The starting design is an antibody Fv that sits against the strands and connecting loops of Stage V sporulation protein S. Its heavy-chain CDR-H2 loop covers a patch rich in isoleucines, while CDR-H3 and the light chain gather around an acidic hairpin. All structures and binding effects described here are predictions, and nothing has been measured.

Target sequence: MEVLKVSARSRSTAVAGAIAGVIREGNVAEVQAIGAGAVNQAVKAVAIARTYLEEDGIDIVCIPSFVEIDIDGQERTAVKLTVRRAS

Starting design: VH: QVQLVQSGGEVKKPGASVKVSCKASGYSLDYHGFSWVRQAPGQGLEWMGWINGWLVEIKYAQKVQGRVSMTIDTHTSTANMELRSLRSDDTAVYYCAKMDFDVPEEKRRLGKDVWGQGTTVTVSS VL: DVVMTQSPLSLPVTLGQPASISCRSSQSLLQRLGNNALSWFQQRPGQSPRRLIYKASNRDSGVPDRFSGSGSGTDFTLKISRVEAEDVGVYYCMQTKQKPYTFGGGTKVEIK

Folding the sequences together gives this model.
């Protein structure tokens, strides 16, 4: 499993490329985002990654959930997008 | 090896500004937060503020609010703190610190804290 | 702001004997998942601080097992089971429950 942290300033195409790379290697991508802007970029990145992987004949699923993560000593709730191959 | 190396000590007059830099080596700053902590001579630790590049968040301690600016430059791997309108009670050693409290689940421990060596700022008339 | 109160301020200890440092917060440091947002730091003379304990009771990597942390809510304790010469220094608790983060006033540990 590869953890990808996404911020509101992340470029969705760059994140999409990272997601696609993880999936092509046969791994699972765990995308973490805190806040509305970061979540927006993360979801866009999954959508774009799906397009990239479609050309490779790879289908993916995305499973959203919450995760508590420690940010510099303080627990914060993040949105976790688990991205893996559909099969 | 992970390190934070701070800029050299400075002597300033009241009313001036100081900029303390903190250069990271051995890892990327992109998704970490940095605290700035100061220690006046013979006294305890005082948290001044924090900047987190992942969250795009900054928080300053009330005592320095309005006089301090904290930035991260990921291209140069450098965190900076500027303190303006200096007073004699700003005389202290200034530390930058990276504190990682989250680790991959299989390891079940936080990353080590990393502190700079400290930068002595002396404010005297 | 969360006020952190340490006691004692000075703790002279005989080598090989235990030491105990108390830290009390003005608000509960308990977080949603049952962890406490409380860390302990050691500062040896002339050095930068070093974290010993995080989340009240977890030893950081490379910290000797003679150091232990306990407590929950508002009352926390750092114990050194057998004090060694290298343990001389000032110990601080710090809360990270809410910003601004705040330190306790420190406890100076020294050898009698």
């Amino acid at each position: 499993m590869e953890v990808l942290k996404v911020s509101a300033r992340s470029r969705s195409t760059a994140v999409a490329g990272a997601i696609a790379g993880v999936i092509r290697e046969g791994n699972v991508a765990e995308v973490q985002a805190i806040g509305a802007g970061a979540v927006n970029q993360a979801v866009k990145a999954v959508a774009i990654a799906r397009t990239y992987l479609e050309e490779d004949g790879i289908d993916i699923v995305c499973i959203p959930s919450f995760v508590e993560i420690d940010i510099d000593g303080q627990e914060r709730t993040a949105v976790k997008l688990t991205v893996r191959r559909a099969s | 090896q992970v390190q934070l190396v701070q800029s050299g000590g400075e002597v300033k007059k009241p009313g001036a500004s100081v900029k303390v830099s903190c250069k990271a080596s051995g890892y990327s700053l992109d998704y970490h937060g940095f605290s700035w902590v100061r220690q006046a001579p013979g006294q305890g630790l005082e948290w001044m503020g924090w900047i987190n590049g992942w969250l795009v968040e900054i928080k300053y301690a009330q005592k320095v609010q309005g006089r301090v600016s904290m930035t991260i430059d990921t291209h140069t791997s450098t965190a900076n703190m500027e303190l303006r309108s200096l007073r004699s009670d700003d005389t202290a050693v200034y530390y930058c610190a990276k504190m990682d409290f989250d680790v991959p689940e299989e390891k079940r421990r936080l990353g080590k804290d990393v502190w700079g060596q400290g930068t002595t700022v002396t404010v005297s008339s | 702001d969360v006020v952190m109160t340490q006691s004692p301020l000075s703790l002279p200890v005989t080598l090989g004997q235990p030491a105990s440092i108390s830290c009390r917060s003005s608000q509960s440091l308990l977080q949603r998942l049952g962890n406490n947002a409380l860390s302990w730091f050691q500062q040896r003379p002339g050095q930068s601080p070093r974290r010993l304990i995080y989340k009240a009771s977890n030893r950081d990597s490379g910290v000797p097992d003679r150091f232990s942390g306990s407590g929950s809510g508002t009352d926390f304790t750092l114990k050194i089971s057998r004090v060694e010469a290298e343990d001389v220094g000032v110990y601080y608790c710090m809360q990270t429950k809410q910003k601004p983060y705040t330190f306790g006033g420190g406890t100076k540990v020294e050898i009698k």

Binder residues carry H: or L: for the heavy or light chain, and target residues have no prefix. Numbering runs sequentially along each chain, without a standard antibody scheme. The patch includes Ile34, Ile69 and Ile71, and the hairpin runs from Glu68 to Thr77, turning at Asp72 and Gly73. Each design is made from, and compared with, the best design so far.

## Design 1: H:Met99 to Gln

H:Met99, in CDR-H3, only grazes Asp72. With glutamine in its place, predicted affinity rises, and the edit is kept. The new side chain is just as marginal at the interface, and L:Arg32 loses a hydrogen bond to Thr77, so the contacts do not explain the gain.

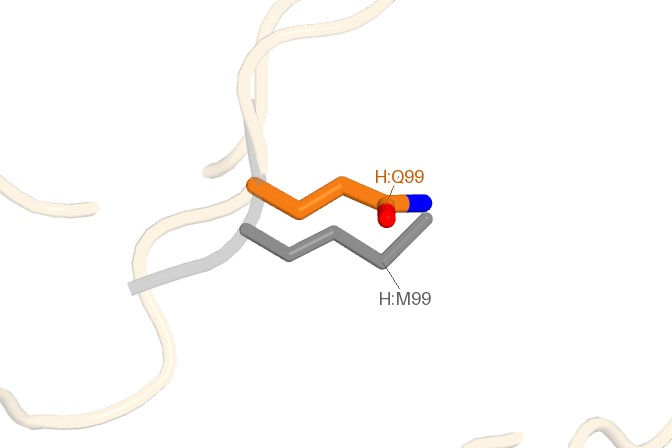
H:Met99 to Gln, with the old side chain gray and the new one orange; target residues, blue in other close-ups, are too distant to draw. Each close-up shows one of several predicted models, with close polar atoms joined by dashes; the text goes by what most predictions agree on, which may be fewer bonds.

## Design 2: H:Phe101 to Glu and L:Thr96 to Lys

H:Phe101 in CDR-H3 rests against Asp72 and Gly73, while L:Thr96 in CDR-L3 touches Gly73 and hydrogen-bonds to its backbone. The pair of edits is predicted to be advantageous, and both carry forward.

H:Glu101 forms a salt bridge with Lys5 and touches Ile69. L:Lys96 forms another with Asp72, which trades hydrogen bonds with H:Trp50 and H:Asn52 for a backbone bond with H:Asp100. Complementary charges probably help, though neither edit can be credited alone.

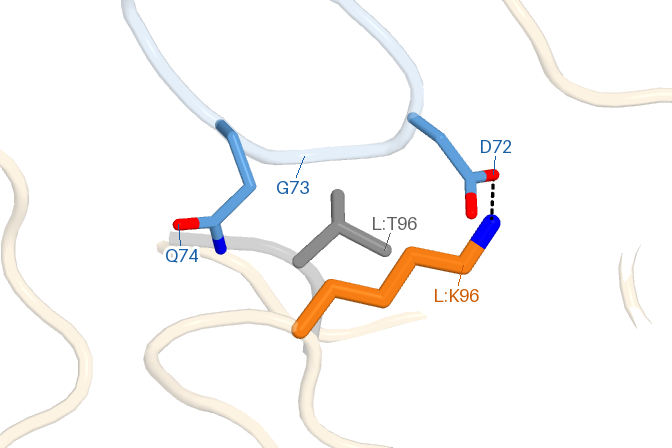
L:Thr96 to Lys, beside Asp72, Gly73 and Gln74.

## Design 3: H:Tyr31 to Leu and L:Gln31 to Thr

In CDR-H1, H:Tyr31 lies against Lys5 and bonds to it through its own backbone. In CDR-L1, L:Gln31 hydrogen-bonds to the Gly73 backbone and touches Glu75. Predicted affinity falls sharply, and both edits are dropped.

The pose shifts. H:Leu31 keeps the Lys5 contacts and adds Val6, but L:Thr31 makes no lasting contact. Threonine may be too short to reach the turn, although the leucine could also contribute to the loss.

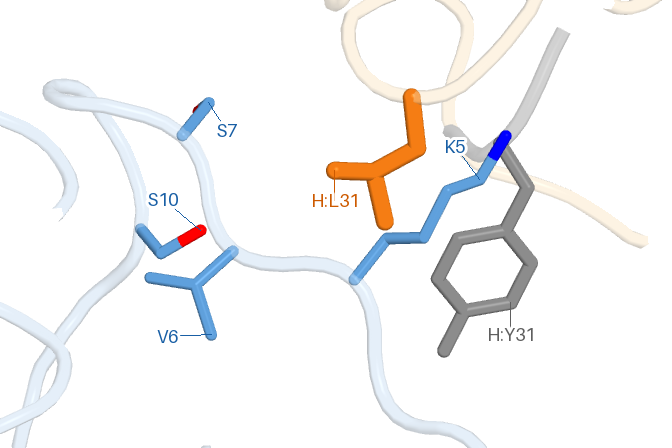
H:Tyr31 to Leu, with Lys5, Val6, Ser7 and Ser10.

## Design 4: H:Tyr31 to Glu

The same tyrosine next to Lys5 now becomes an acid. This is predicted to be severely damaging, so tyrosine stays. No reliable pose emerges to show why, but an opposite charge near Lys5 is evidently no guarantee of a gain.

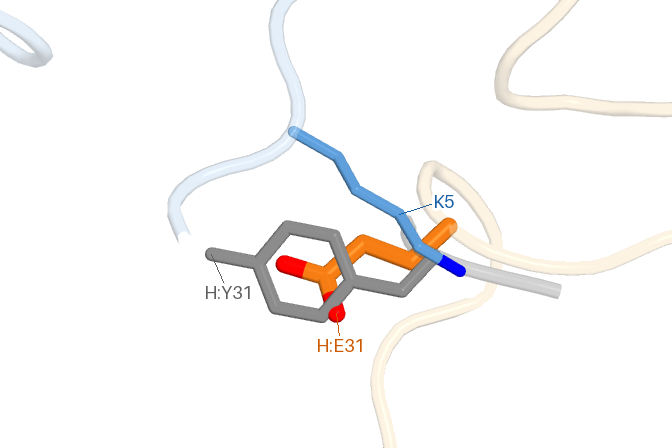
H:Tyr31 to Glu, near Lys5.

## Design 5: L:Arg32 to His

L:Arg32 in CDR-L1 makes a salt bridge with Glu68, and its backbone hydrogen-bonds to Glu75. Predicted affinity falls with histidine, and the edit is set aside.

L:His32 merely brushes Glu75, and its neighbors L:Gln31 and L:Leu33 lose contacts too. Shorter and mostly uncharged, histidine probably holds this loop less well against the acidic strands.

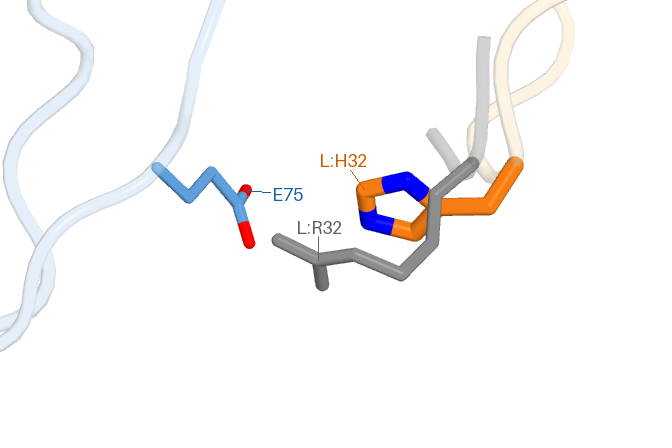
L:Arg32 to His near Glu75, with the old binder overlaid on the new pose.

## Design 6: H:Trp54 to Gln

H:Trp54 in CDR-H2 nestles among Lys5, Ser7, Gln32 and all three isoleucines of the patch, and hydrogen-bonds to the Val6 backbone. Predicted affinity falls steeply on replacing it, so tryptophan remains.

The model no longer places the binder with confidence. Glutamine can donate a hydrogen bond, but presumably cannot replace the broad ring that covers this nonpolar surface.

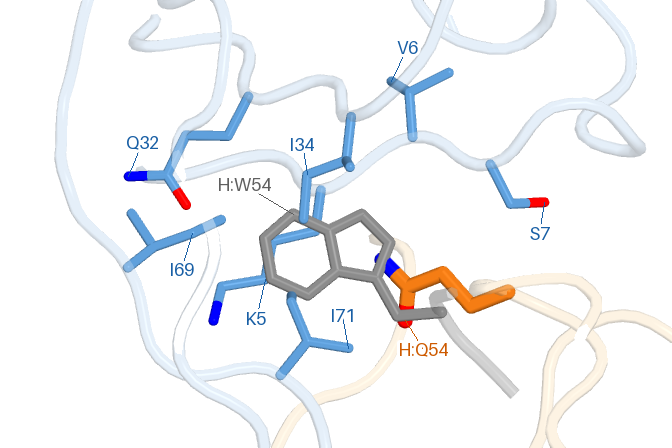
H:Trp54 to Gln, among Lys5, Val6, Ser7, Gln32, Ile34, Ile69 and Ile71.

## Design 7: H:Leu55 to Gln

Next door, H:Leu55 presses against Ile34 and Ile71. The edit is predicted to be highly damaging and is discarded. There is no dependable pose to inspect, but a polar amide is likely a poor partner for two isoleucines, even at roughly the size of leucine.

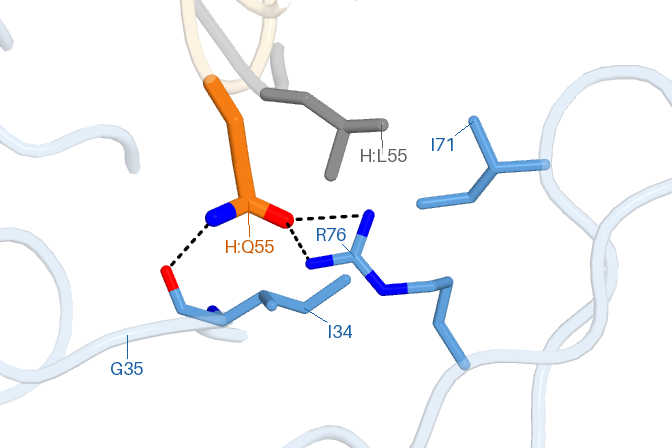
H:Leu55 to Gln, with Ile34, Gly35, Ile71 and Arg76.

## Design 8: H:Val56 to Gly and L:Tyr101 to Leu

H:Val56 in CDR-H2 leans on Arg9. L:Tyr101 in CDR-L3 hydrogen-bonds to Gln74 and the Asp72 backbone. Predicted affinity falls a long way, and neither edit is kept.

The pose becomes uncertain. Glycine offers Arg9 no side chain, and leucine cannot make the tyrosine's hydrogen bonds, so either or both could be responsible.

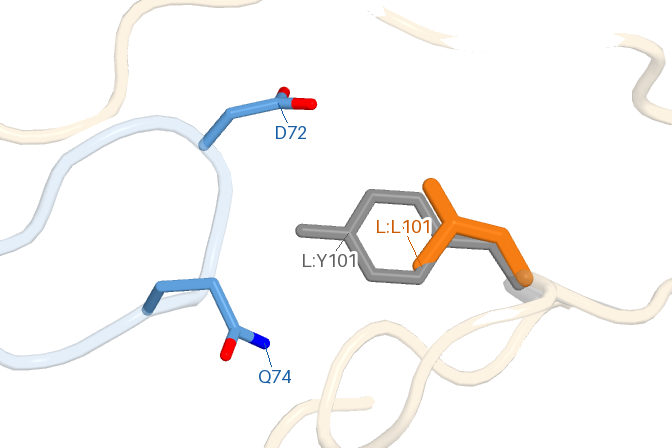
L:Tyr101 to Leu near Asp72 and Gln74, with the variant overlaid on the earlier design's pose.

## Design 9: H:Gly53 to Tyr

H:Gly53 in CDR-H2 makes only glancing contact with Ser7. Tyrosine here is predicted to be damaging, so glycine stays.

The ring reaches Arg9, but H:Gln99 and H:Asp100 lose contact with Asp72, and H:Glu101 comes close to the like-charged Asp70. The added bulk may disturb the seating of CDR-H3 by more than the new contact is worth.

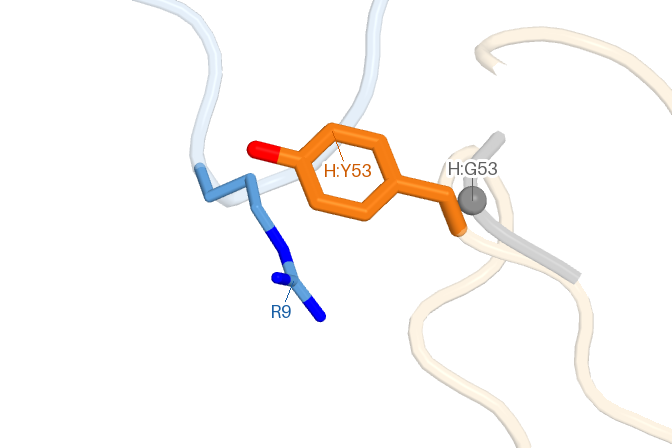
H:Gly53 to Tyr, beside Arg9.

## Design 10: H:Asp102 to Gly and L:Tyr101 to Phe

H:Asp102 in CDR-H3 pairs backbone to backbone with Asp70, and L:Tyr101 bonds to Asp72 and Gln74. With both replaced, predicted affinity falls, and the best design so far stands.

H:Gly102 has no stable contact, while L:Phe101 touches Gln74 without either hydrogen bond. The salt bridges from H:Glu101 and L:Lys96 also vanish. These losses probably explain the result, but do not separate the two edits.

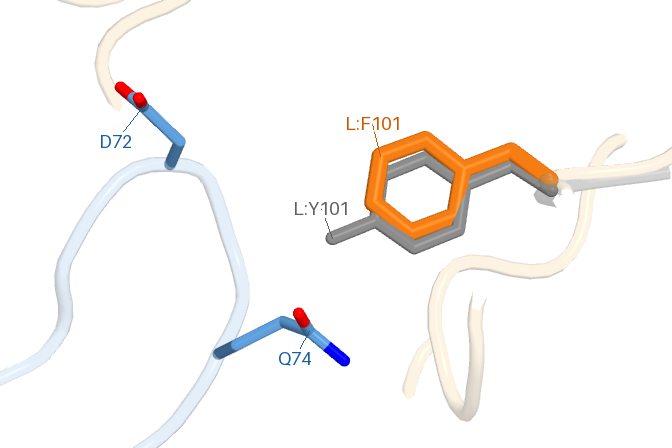
L:Tyr101 to Phe, with Asp72 and Gln74.

## Design 11: L:Tyr101 to Phe

This edit alone removes just the hydroxyl from the ring facing Asp72 and Gln74. Predicted affinity falls sharply, and tyrosine is retained.

The ring still meets Gln74, but both hydrogen bonds go, along with several CDR-H3 contacts, including the salt bridge to Lys5. The hydroxyl seems to help position the hairpin for other loops. Why the loss is milder alongside H:Asp102 to Gly is unclear.

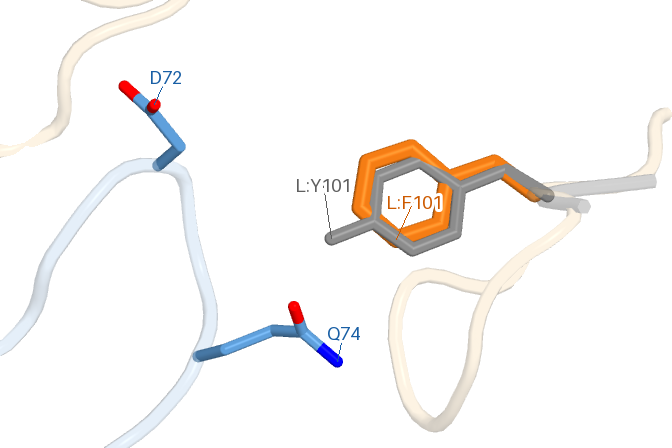
L:Tyr101 to Phe as a single edit, beside Asp72 and Gln74.

## Design 12: H:Arg108 to Gly

Farther along CDR-H3, H:Arg108 forms a salt bridge with Glu30. Glycine is predicted to be very damaging and is not adopted. No trustworthy pose results; the lost charge, a floppier loop or both may be the cause.

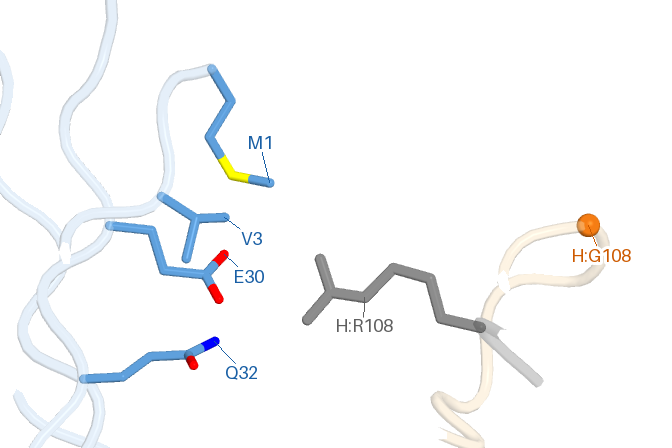
H:Arg108 to Gly with Met1, Val3, Glu30 and Gln32, the variant overlaid on the earlier design's pose.

## Design 13: H:Asp102 to Gly

The aspartate whose backbone pairs with Asp70 is now edited on its own. Predicted affinity falls, and the edit is left behind.

H:Gly102 only skims Lys5 and Ile69 through Ile71, without the backbone bond, and L:Tyr101 loses its bond to Gln74. Glycine's flexibility may make the backbone pairing harder to hold.

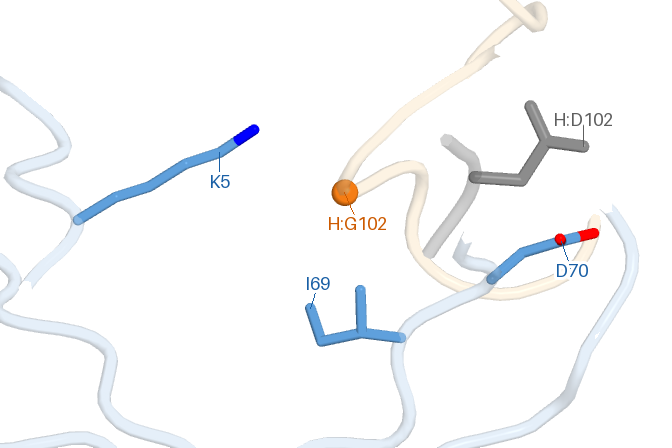
H:Asp102 to Gly near Lys5, Ile69 and Asp70, with the old binder overlaid on the new pose.

## Design 14: H:Asp102 to Ser

The same partner of Asp70 now takes a small polar side chain. This is predicted to be advantageous, giving a new best design so far.

H:Ser102 preserves the backbone bond, H:Pro104 gains contact with Ile69, and H:Asp100 no longer crowds the like-charged Asp72. Serine plausibly removes negative charge near an acidic surface without loosening the loop as glycine would.

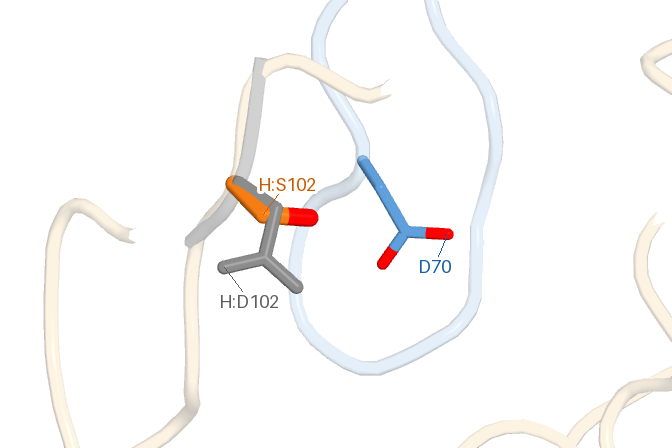
H:Asp102 to Ser, beside Asp70.

## Design 15: H:Gln99 to Phe and L:Lys99 to Phe

H:Gln99 now rests against Asp72, while L:Lys99 in CDR-L3 sits near Arg76, another positive charge. Predicted affinity falls with the two phenylalanines, and the pair is dropped.

L:Phe99 settles against Gln74, but H:Phe99 scarcely reaches Asp72. H:Asp100 loses its backbone bond and H:Glu101 its salt bridge. A disturbed CDR-H3 is a plausible cause, though neither edit is tested alone.

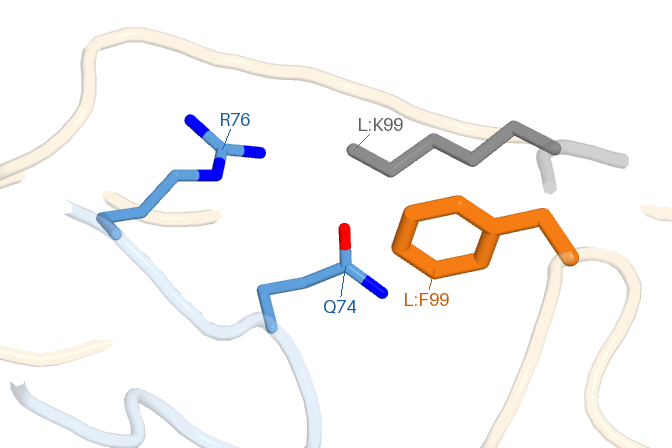
L:Lys99 to Phe, with Gln74 and Arg76.

## Design 16: L:Leu33 to Trp and L:Lys99 to Phe

L:Leu33 in CDR-L1 touches Glu68 and Glu75, with its backbone bonded to the latter, and L:Lys99 is still near Arg76. Predicted affinity rises, and both edits are kept.

L:Trp33 retains those contacts and extends to Ile69 and Arg76, while L:Phe99 again meets Gln74. Wider coverage of the hairpin and less charge repulsion may together outweigh the loss of the salt bridge between L:Arg32 and Glu68.

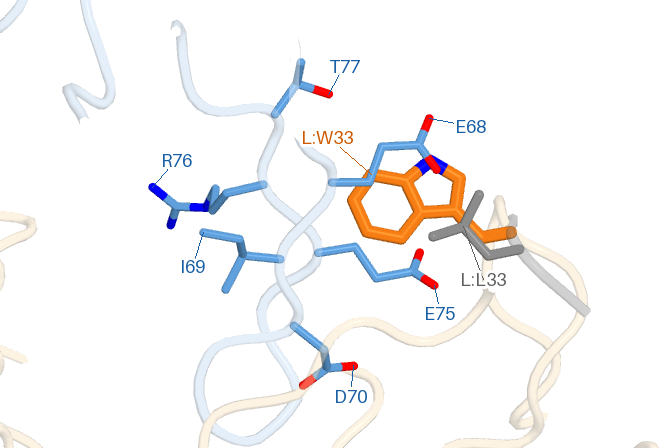
L:Leu33 to Trp, with Glu68, Ile69, Asp70, Glu75, Arg76 and Thr77.

## Design 17: H:Tyr31 to Glu

This edit returns in a setting where H:Tyr31 has no persistent target contact. It is predicted to be damaging, though less so than before, and is not kept.

H:Glu31 touches Lys5 and bonds to it through its own backbone, but forms no salt bridge. H:Pro104 loses contact with Asp70. These small changes do not clearly explain the result.

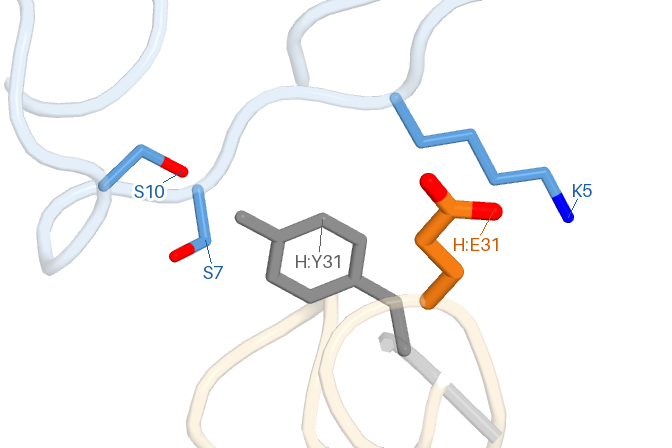
H:Tyr31 to Glu, with Lys5, Ser7 and Ser10.

## Design 18: L:Gln31 to Arg

L:Gln31 still bonds to the Gly73 backbone and lies against Glu75. With arginine, predicted affinity falls steeply, so glutamine stays.

L:Arg31 keeps both contacts and adds a salt bridge with Asp70. However, CDR-H3 loses its backbone bond to Asp72 and its salt bridge to Lys5, and two of its acids end up near target acids. The local gain appears to come at a neighboring loop's expense.

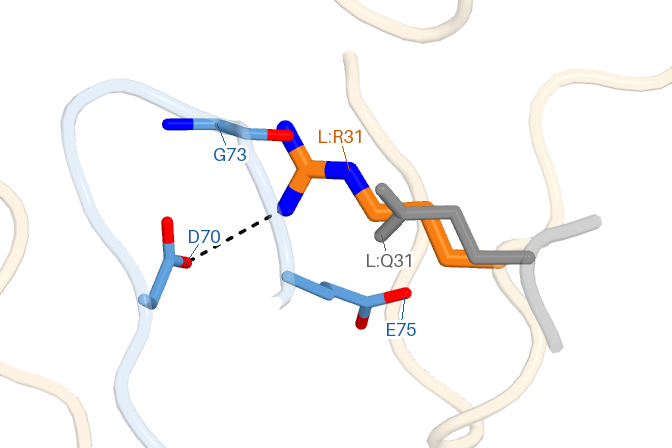
L:Gln31 to Arg, with Asp70, Gly73 and Glu75.

## The final design and what the target wants

Design 16 is the best overall, with a confidently modelled interface and predicted affinity far above the start. It carries H:Met99 to Gln, H:Phe101 to Glu, H:Asp102 to Ser, L:Leu33 to Trp, L:Thr96 to Lys and L:Lys99 to Phe.

Final sequence: VH: QVQLVQSGGEVKKPGASVKVSCKASGYSLDYHGFSWVRQAPGQGLEWMGWINGWLVEIKYAQKVQGRVSMTIDTHTSTANMELRSLRSDDTAVYYCAKQDESVPEEKRRLGKDVWGQGTTVTVSS VL: DVVMTQSPLSLPVTLGQPASISCRSSQSLLQRWGNNALSWFQQRPGQSPRRLIYKASNRDSGVPDRFSGSGSGTDFTLKISRVEAEDVGVYYCMQKKQFPYTFGGGTKVEIK

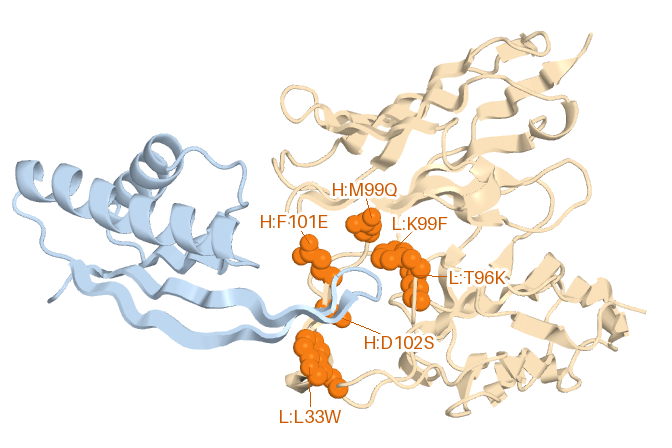
The whole final complex, with the target pale blue, the binder pale orange and side chains that differ from the start as orange spheres.

The predictions favor nonpolar cover for the isoleucine patch, supplied by H:Trp54 and H:Leu55, with little bulk at H:Gly53. Along the hairpin they favor the aromatic pair L:Trp33 and L:Phe99, plus hydrogen bonds to the target's backbone from the L:Tyr101 hydroxyl, the L:Gln31 amide and the main chain of H:Asp100 and H:Ser102. They also favor a pair of matched charges, H:Glu101 facing Lys5 and L:Lys96 facing Asp72.

The edits to avoid, on these predictions, are glutamine on the nonpolar patch, glycine in place of H:Ser102 or H:Arg108, glutamate at H:Tyr31, histidine at L:Arg32 and removal of the L:Tyr101 hydroxyl. Larger side chains deserve caution whenever their new contact costs CDR-H3 its hold on Asp72 or Lys5.